# Designing a minibinder for a YchJ-like protein

The target is the YchJ-like middle NTF2-like domain-containing protein of Desulfoplanes formicivorans.

Target sequence: MQMNTHHLLAQAKPRPCPCGSGLSFGSCCGPLLEGTSRPQTAEALMRSRFTAFATGRYAYLQQTVIPSLYDKFIPDDLARSTRHVRWTRLEIEGREAGTANDIQGTVIFSARYEHNNRQHIVRERSRFEKREGAWLYAGGHLLAENQVVGTGRSIGRNTPCPCGSGKKYKKCCGKHR

Starting binder sequence: MKKEESLTELVKEWAKIFQRLFKIFEKKVENGESLEEIESLFGWMYFLLRNFWEEVEEILKKQ

Computed backbone of the complex, before any changes:
Amino acid sequence: MQMNTHHLLAQAKPRPCPCGSGLSFGSCCGPLLEGTSRPQTAEALMRSRFTAFATGRYAYLQQTVIPSLYDKFIPDDLARSTRHVRWTRLEIEGREAGTANDIQGTVIFSARYEHNNRQHIVRERSRFEKREGAWLYAGGHLLAENQVVGTGRSIGRNTPCPCGSGKKYKKCCGKHR
Amino acid sequence: MKKEESLTELVKEWAKIFQRLFKIFEKKVENGESLEEIESLFGWMYFLLRNFWEEVEEILKKQ
């Protein structure tokens, strides 16, 4: 008599997409990572790149940068240098252009990760370019980097906005979040 | 039989990665690339260096 294995498989539920969109992986970044569709906006590309980091899809990271950045994202180097990094959360803090009809865009985000039992947050203003119909990562500018213990935050609402506008965060990029 | 990653092996592994990144940095400077491109590479190197130190620290704590 054979045991029913469907019960055990039913406990393997679809996972939310690591990028924090609120969609399942299969309805969000999955098709982008598989190559069966492509990102239509700079934000969609940025979310897919975070998910690639979080799921170890390092070839995707190299494939989605402008040519001058190829050697920064060598898959073997990424696998070795981030093998103990666990990406846990992505928050989009601001956007500038990067819509489906644009050819350039900027996304400001914070990404949380754990490494050796410590929590960290990386904030970056990332630039994106559309070349031959494909969105590509074009480089980034680190804004603030703090080691986080527990649920801490790296930026206050009254601090200067990391986008470089000269306005307070709460009246600039923090307003749109 | 081995049960731990030695500090020497960790340093050798990460040194190869940083050597490649510094060679890239050198080429960008030689080619007169923009401040934005150089800053992007440097930011990545900083992220890696912080994590490398934490790996070193973890090994030293176990001794």

All structures and changes in binding described here are computed predictions, not measurements.

## The early turns of helix 2

For the L41I variant, the predicted strength of binding grows. On the binder's helix 2, both leucine and isoleucine rest against target K72. With isoleucine present, binder L21 also meets K72, and binder E54 packs against target R118. The β-branched side chain may adjust how the helices sit on the target. L41I enters the parent sequence, the best design so far, from which each new variant is made.

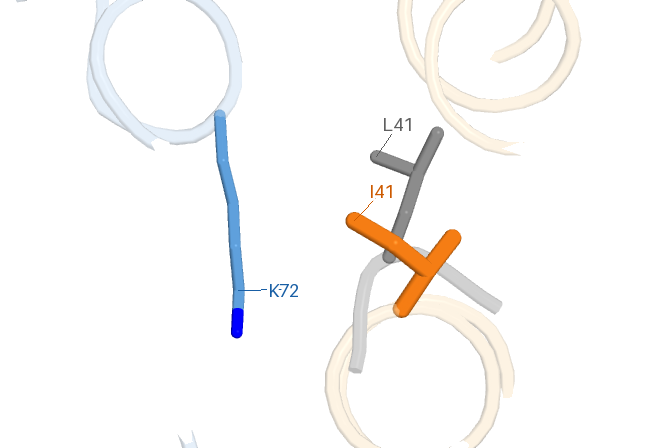
L41I beside target K72, with the old side chain in gray, the new one in orange and target residues in blue. Each close-up shows one of several predicted models, with close polar atoms joined by dashes; the text goes by what most predictions agree on, which may be fewer bonds.

In this binder, E36D+E57M does not appreciably alter predicted binding. The shorter D36 keeps a salt bridge to target R125 but trades target R127 for H141. Farther along helix 2, M57 gives up the salt bridge to target R118. Binder S40 loses its hydrogen bonds to target K72, while binder F47 gains contact with target V85. Gains and losses may cancel, and the parent sequence stays.

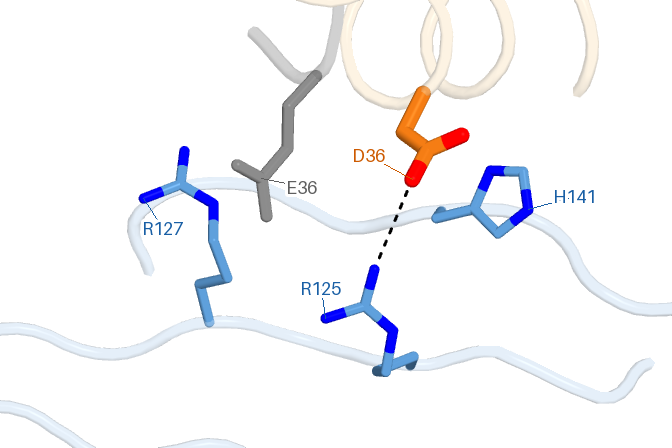
E36D with target R125, R127 and H141.

The binder is altered by I24G+S40I, and its modelled grip on the target is thereby loosened. On helix 1, glycine removes the side chain that lay against target D71 and K72. On helix 2, I40 touches target L69 and G139 but lacks serine's hydrogen bonds to target K72 and the G140 backbone. Either loss could matter, as could glycine's tendency to destabilize helices. Neither edit is kept.

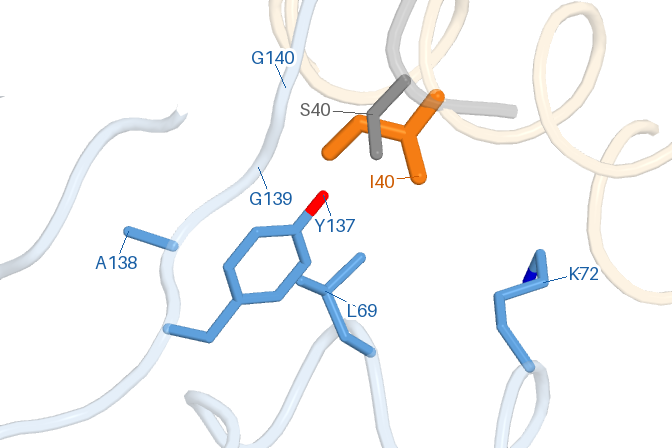
S40I among target L69, K72, Y137, A138, G139 and G140.

## The middle of helix 2 and its surroundings

One would expect the E5M+R50V variant to bind more tightly than the parent sequence. In the binder's N-terminal loop, M5 loses a salt bridge to target R83. On helix 2, R50 lay against target H120, whereas the compact V50 meets target E145. These contacts do not readily explain the gain, and neither edit can be credited alone. Both are carried forward.

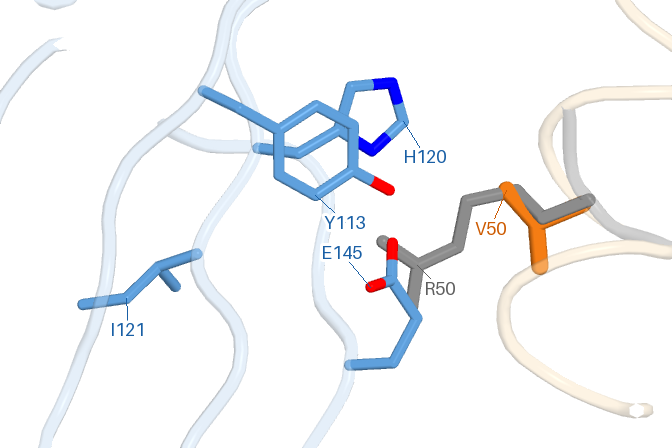
R50V with target Y113, H120, I121 and E145.

For E37K+F47Y, the computed verdict is strongly detrimental. In the parent sequence, binder F47 nestles against the rings of target W87 and Y113, and binder E37 grazes target R127. The variant cannot be placed reliably on the target, so its contacts are unknown. Tyrosine's hydroxyl may fit poorly in the aromatic site, or lysine may be repelled by R127. Both edits are dropped.

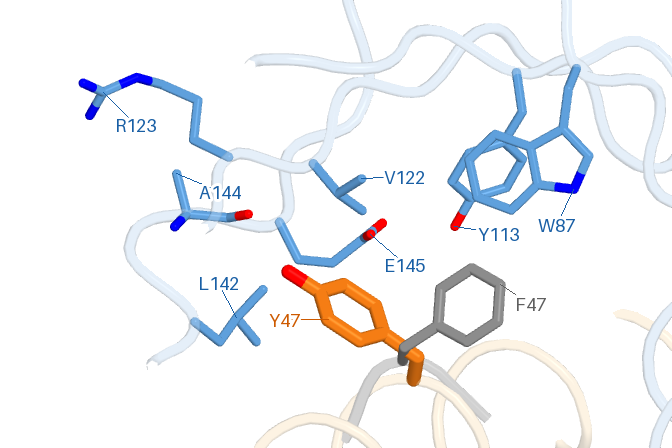
F47Y, with the variant laid onto the earlier design's pose, near target W87, Y113, V122 and L142.

The binder is changed by M1N+N51L, and what follows is a predicted enhancement of binding. Loop position 1 has no lasting contact with the target in either form. On helix 2, L51 gives up asparagine's hydrogen bond to target Y113, keeps the packing against Y113 and H115, and adds target V85. This patch plausibly suits a hydrophobic side chain, although N51L is not tested alone. Both edits join the parent sequence.

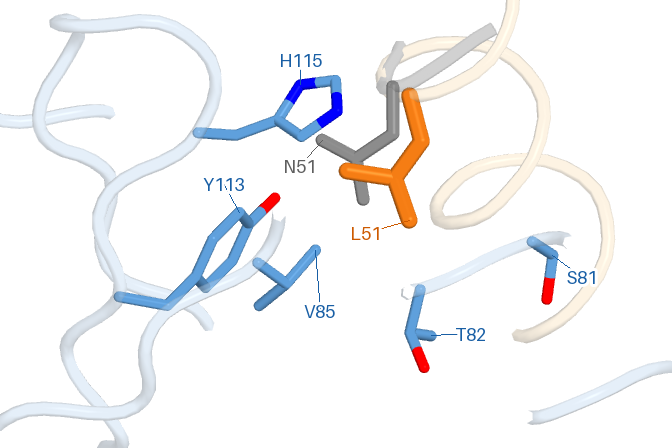
N51L, with the old binder laid onto the new pose, near target S81, T82, V85, Y113 and H115.

For the E36M+F47Y+E54A variant, the predicted strength of binding shrinks sharply. No trustworthy bound arrangement emerges. The edits remove the carboxylates that pair binder E36 with target R127 and binder E54 with target R118, and again place a hydroxyl on the ring facing target W87 and Y113. F47Y now features in two large losses, which casts suspicion on it without isolating it. The parent sequence stands.

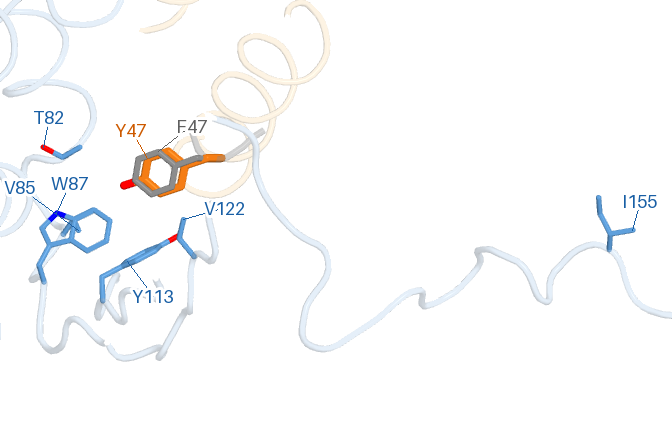
F47Y among target T82, V85, W87, Y113, V122 and I155.

## Flanking positions on both helices

In this binder, K12E leaves predicted binding about the same. Neither residue at this helix 1 position engages the target steadily, which probably explains why a charge reversal is tolerated. The edit is not retained.

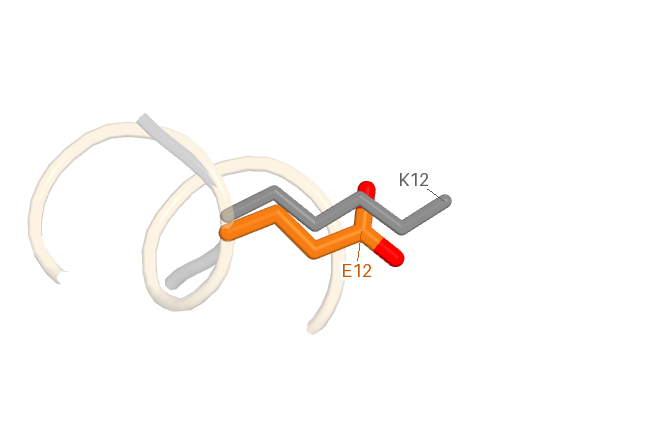
K12E, with no target residue close enough to be drawn.

The binder is altered by E39Q+Y46W, and its modelled grip stays much as it was. Binder E39 only brushes target G140 and H141, and binder Y46 only brushes target L142. After these helix 2 edits, Q39 settles against H141 and the larger W46 covers target L142 and E145. Additional contact need not improve a prediction, and neither edit is adopted.

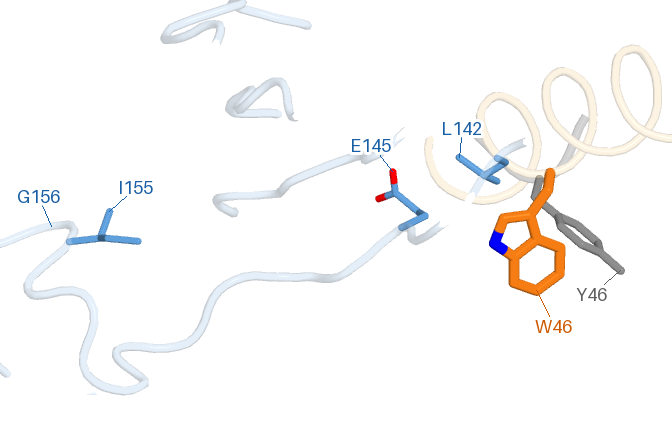
Y46W with target L142, E145, I155 and G156.

## The polar contacts of helix 2

One would expect the S40I+E55H variant to bind far more weakly than the parent sequence. Before the edits, binder S40 hydrogen-bonds to target K72 and the G140 backbone, and binder E55 to target H84 and H115. Afterward, the binder's placement is too uncertain to interpret. Both variants containing S40I lose ground, suggesting a need for a small polar residue there, but each carries another edit that may contribute. This pair is discarded.

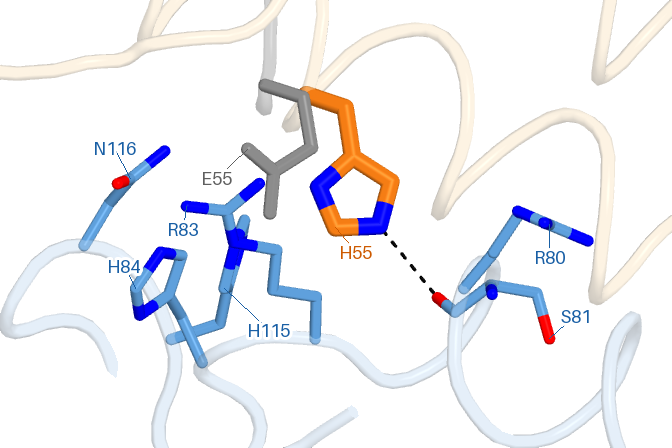
E55H near target R83, H84, H115 and N116.

For E54D, the computed verdict is detrimental. Binder E54 hydrogen-bonds to target H115 and H120, makes a backbone hydrogen bond with target N116, and pairs with target R118. Aspartate keeps the links to H115 and R118 but loses the others. Because this lone edit preserves charge while removing a methylene group, reach appears to matter here. Glutamate stays.

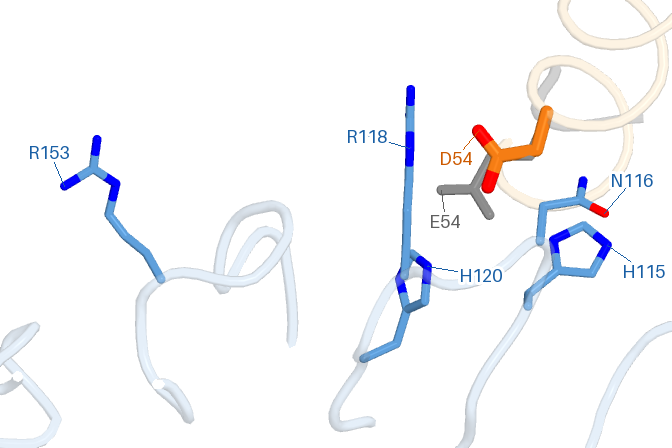
E54D with target H115, N116, R118, H120 and R153.

## Helix 1 and the edges of the interface

The binder is changed by R20H+V50L+L60T, and what follows is a large predicted impairment. On helix 1, H20 replaces arginine's salt bridge to target D77 with a hydrogen bond and loses contact with target I74. On helix 2, V50 skims target H120 in this parent sequence, whereas L50 lies against target E145. Binder position 60 has no stable contact either way. The whole binder also shifts on the target, so the loss is hard to assign to any one edit. None is kept.

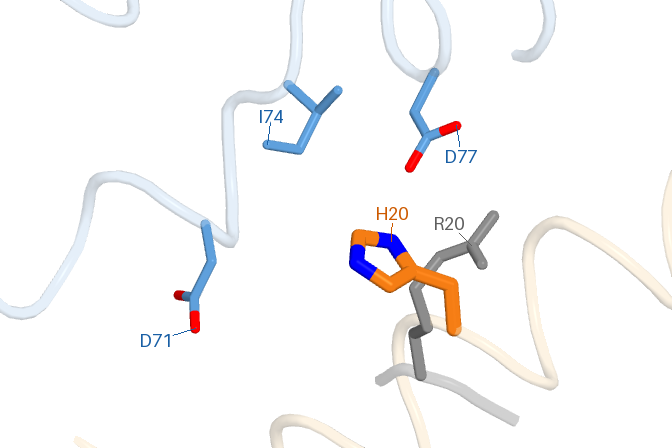
R20H with target D71, I74 and D77.

For the R20Q+L35S+E37V variant, the predicted strength of binding grows. Binder Q20 only grazes target D77, giving up the salt bridge but also removing a positive charge near target R80. On helix 2, V37 exchanges a salt bridge to target R127 for hydrophobic contact with target L69, while position 35 remains without a lasting partner. Binder K28 gains bonds to target D71 and the S68 backbone. Reduced repulsion and new packing may both help. The result also shows that a design can do without R20, and all three edits are carried forward.

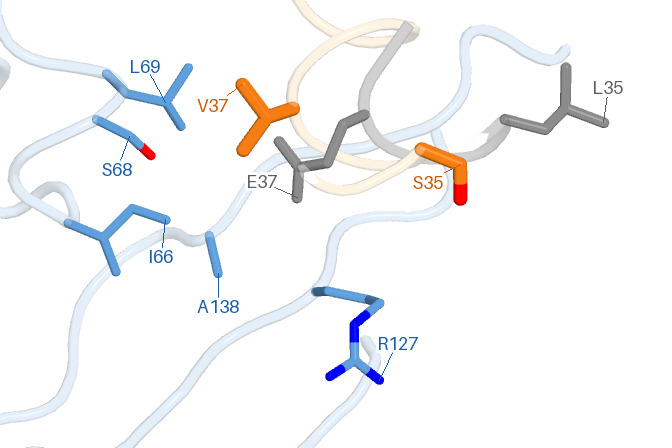
E37V and L35S with target I66, S68, L69, R127 and A138.

## Along the binding face of helix 2

In this binder, E36H makes little difference to predicted binding. Histidine replaces the salt bridge to target R127 with a hydrogen bond, while preserving the packing against R127 and G139 and the main-chain hydrogen bond to target G140. Together with the earlier aspartate variant, this suggests that the R127 salt bridge is dispensable. The parent sequence keeps E36.

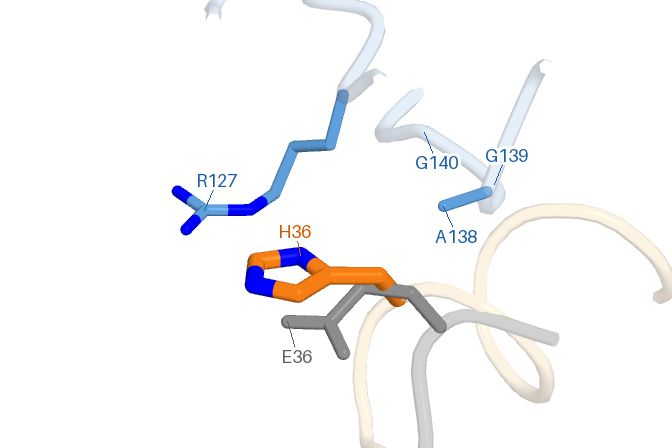
E36H with target R127, A138, G139 and G140.

The binder is altered by K2D+E58D, and its modelled grip is essentially unchanged. Loop position 2 has no steady partner before or after. Binder E58 lightly touches target N116, whereas D58 hydrogen-bonds to it and pairs with target R118. However, binder E54 loses its bonds to those same residues, so the interactions seem merely to change hands. The edits are set aside.

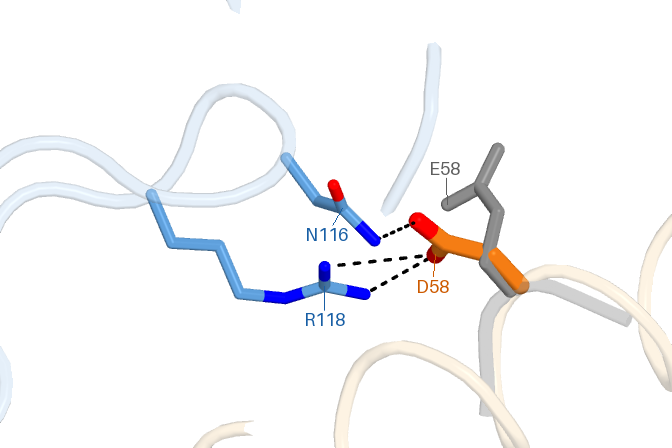
E58D with target N116 and R118.

One would expect the W44Q variant to bind much more weakly than the parent sequence. Binder W44 fits among target F53, K72, L78 and T82, and with glutamine in its place no dependable complex is predicted. A smaller, polar side chain presumably cannot replace the broad indole ring in this largely nonpolar site. This loss belongs to a single edit, and tryptophan stays.

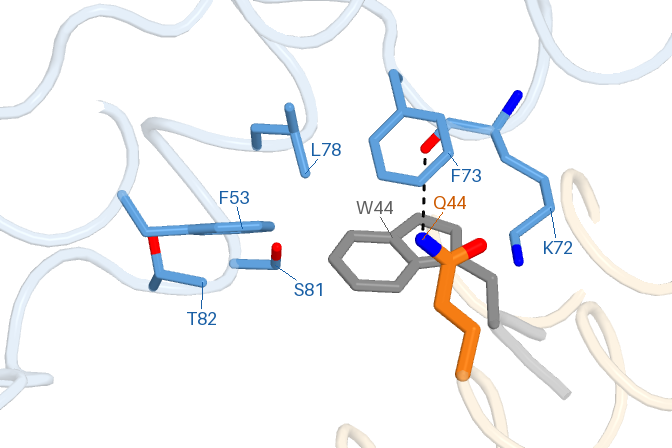
W44Q among target F53, K72, F73, L78, S81 and T82.

## The interface as a whole

The best design carries M1N+E5M+R20Q+L35S+E37V+L41I+R50V+N51L. It is predicted to bind far better than the starting binder, and its interface is modelled with confidence.

Final binder sequence: NKKEMSLTELVKEWAKIFQQLFKIFEKKVENGESSEVIESIFGWMYFLLVLFWEEVEEILKKQ

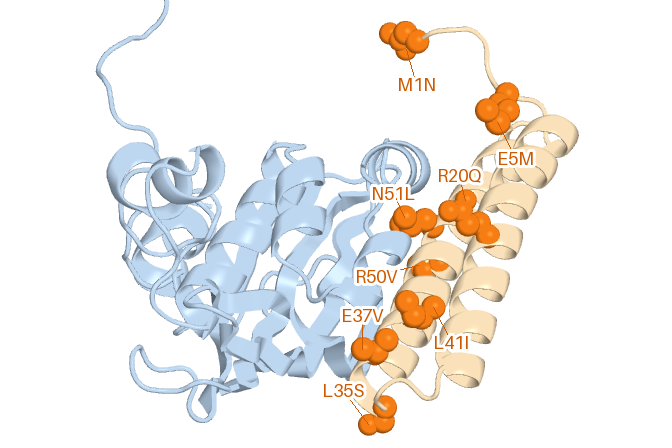
The final complex, with the target in pale blue, the binder in pale orange and side chains that differ from the start as orange spheres.

The predictions favor a hydrophobic center on the binder's helix 2: tryptophan at 44 against target F53 and L78, isoleucine at 41 against target K72, phenylalanine at 47 against target W87 and Y113, and leucine at 51 against target V85, Y113 and H115. Single edits support the choices at 41 and 44. Those at 47 and 51 rest on combined edits, as do the valines at 37 and 50.

Around this center, they favor polar side chains of the appropriate length: glutamate at 54 to reach target H115, R118 and H120, and probably serine at 40 between target K72 and G140. Helix 1 adds support, with binder W14 and I17 against target S81, and binder I24, K27 and K28 at target D71. Binder positions 2, 12, 36, 39, 46, 57 and 58 each tolerate at least one substitution.

The clearest edits to avoid are W44Q and E54D. On less direct evidence, the predictions also disfavor a bulky nonpolar residue at binder position 40 and an added hydroxyl on the ring at 47.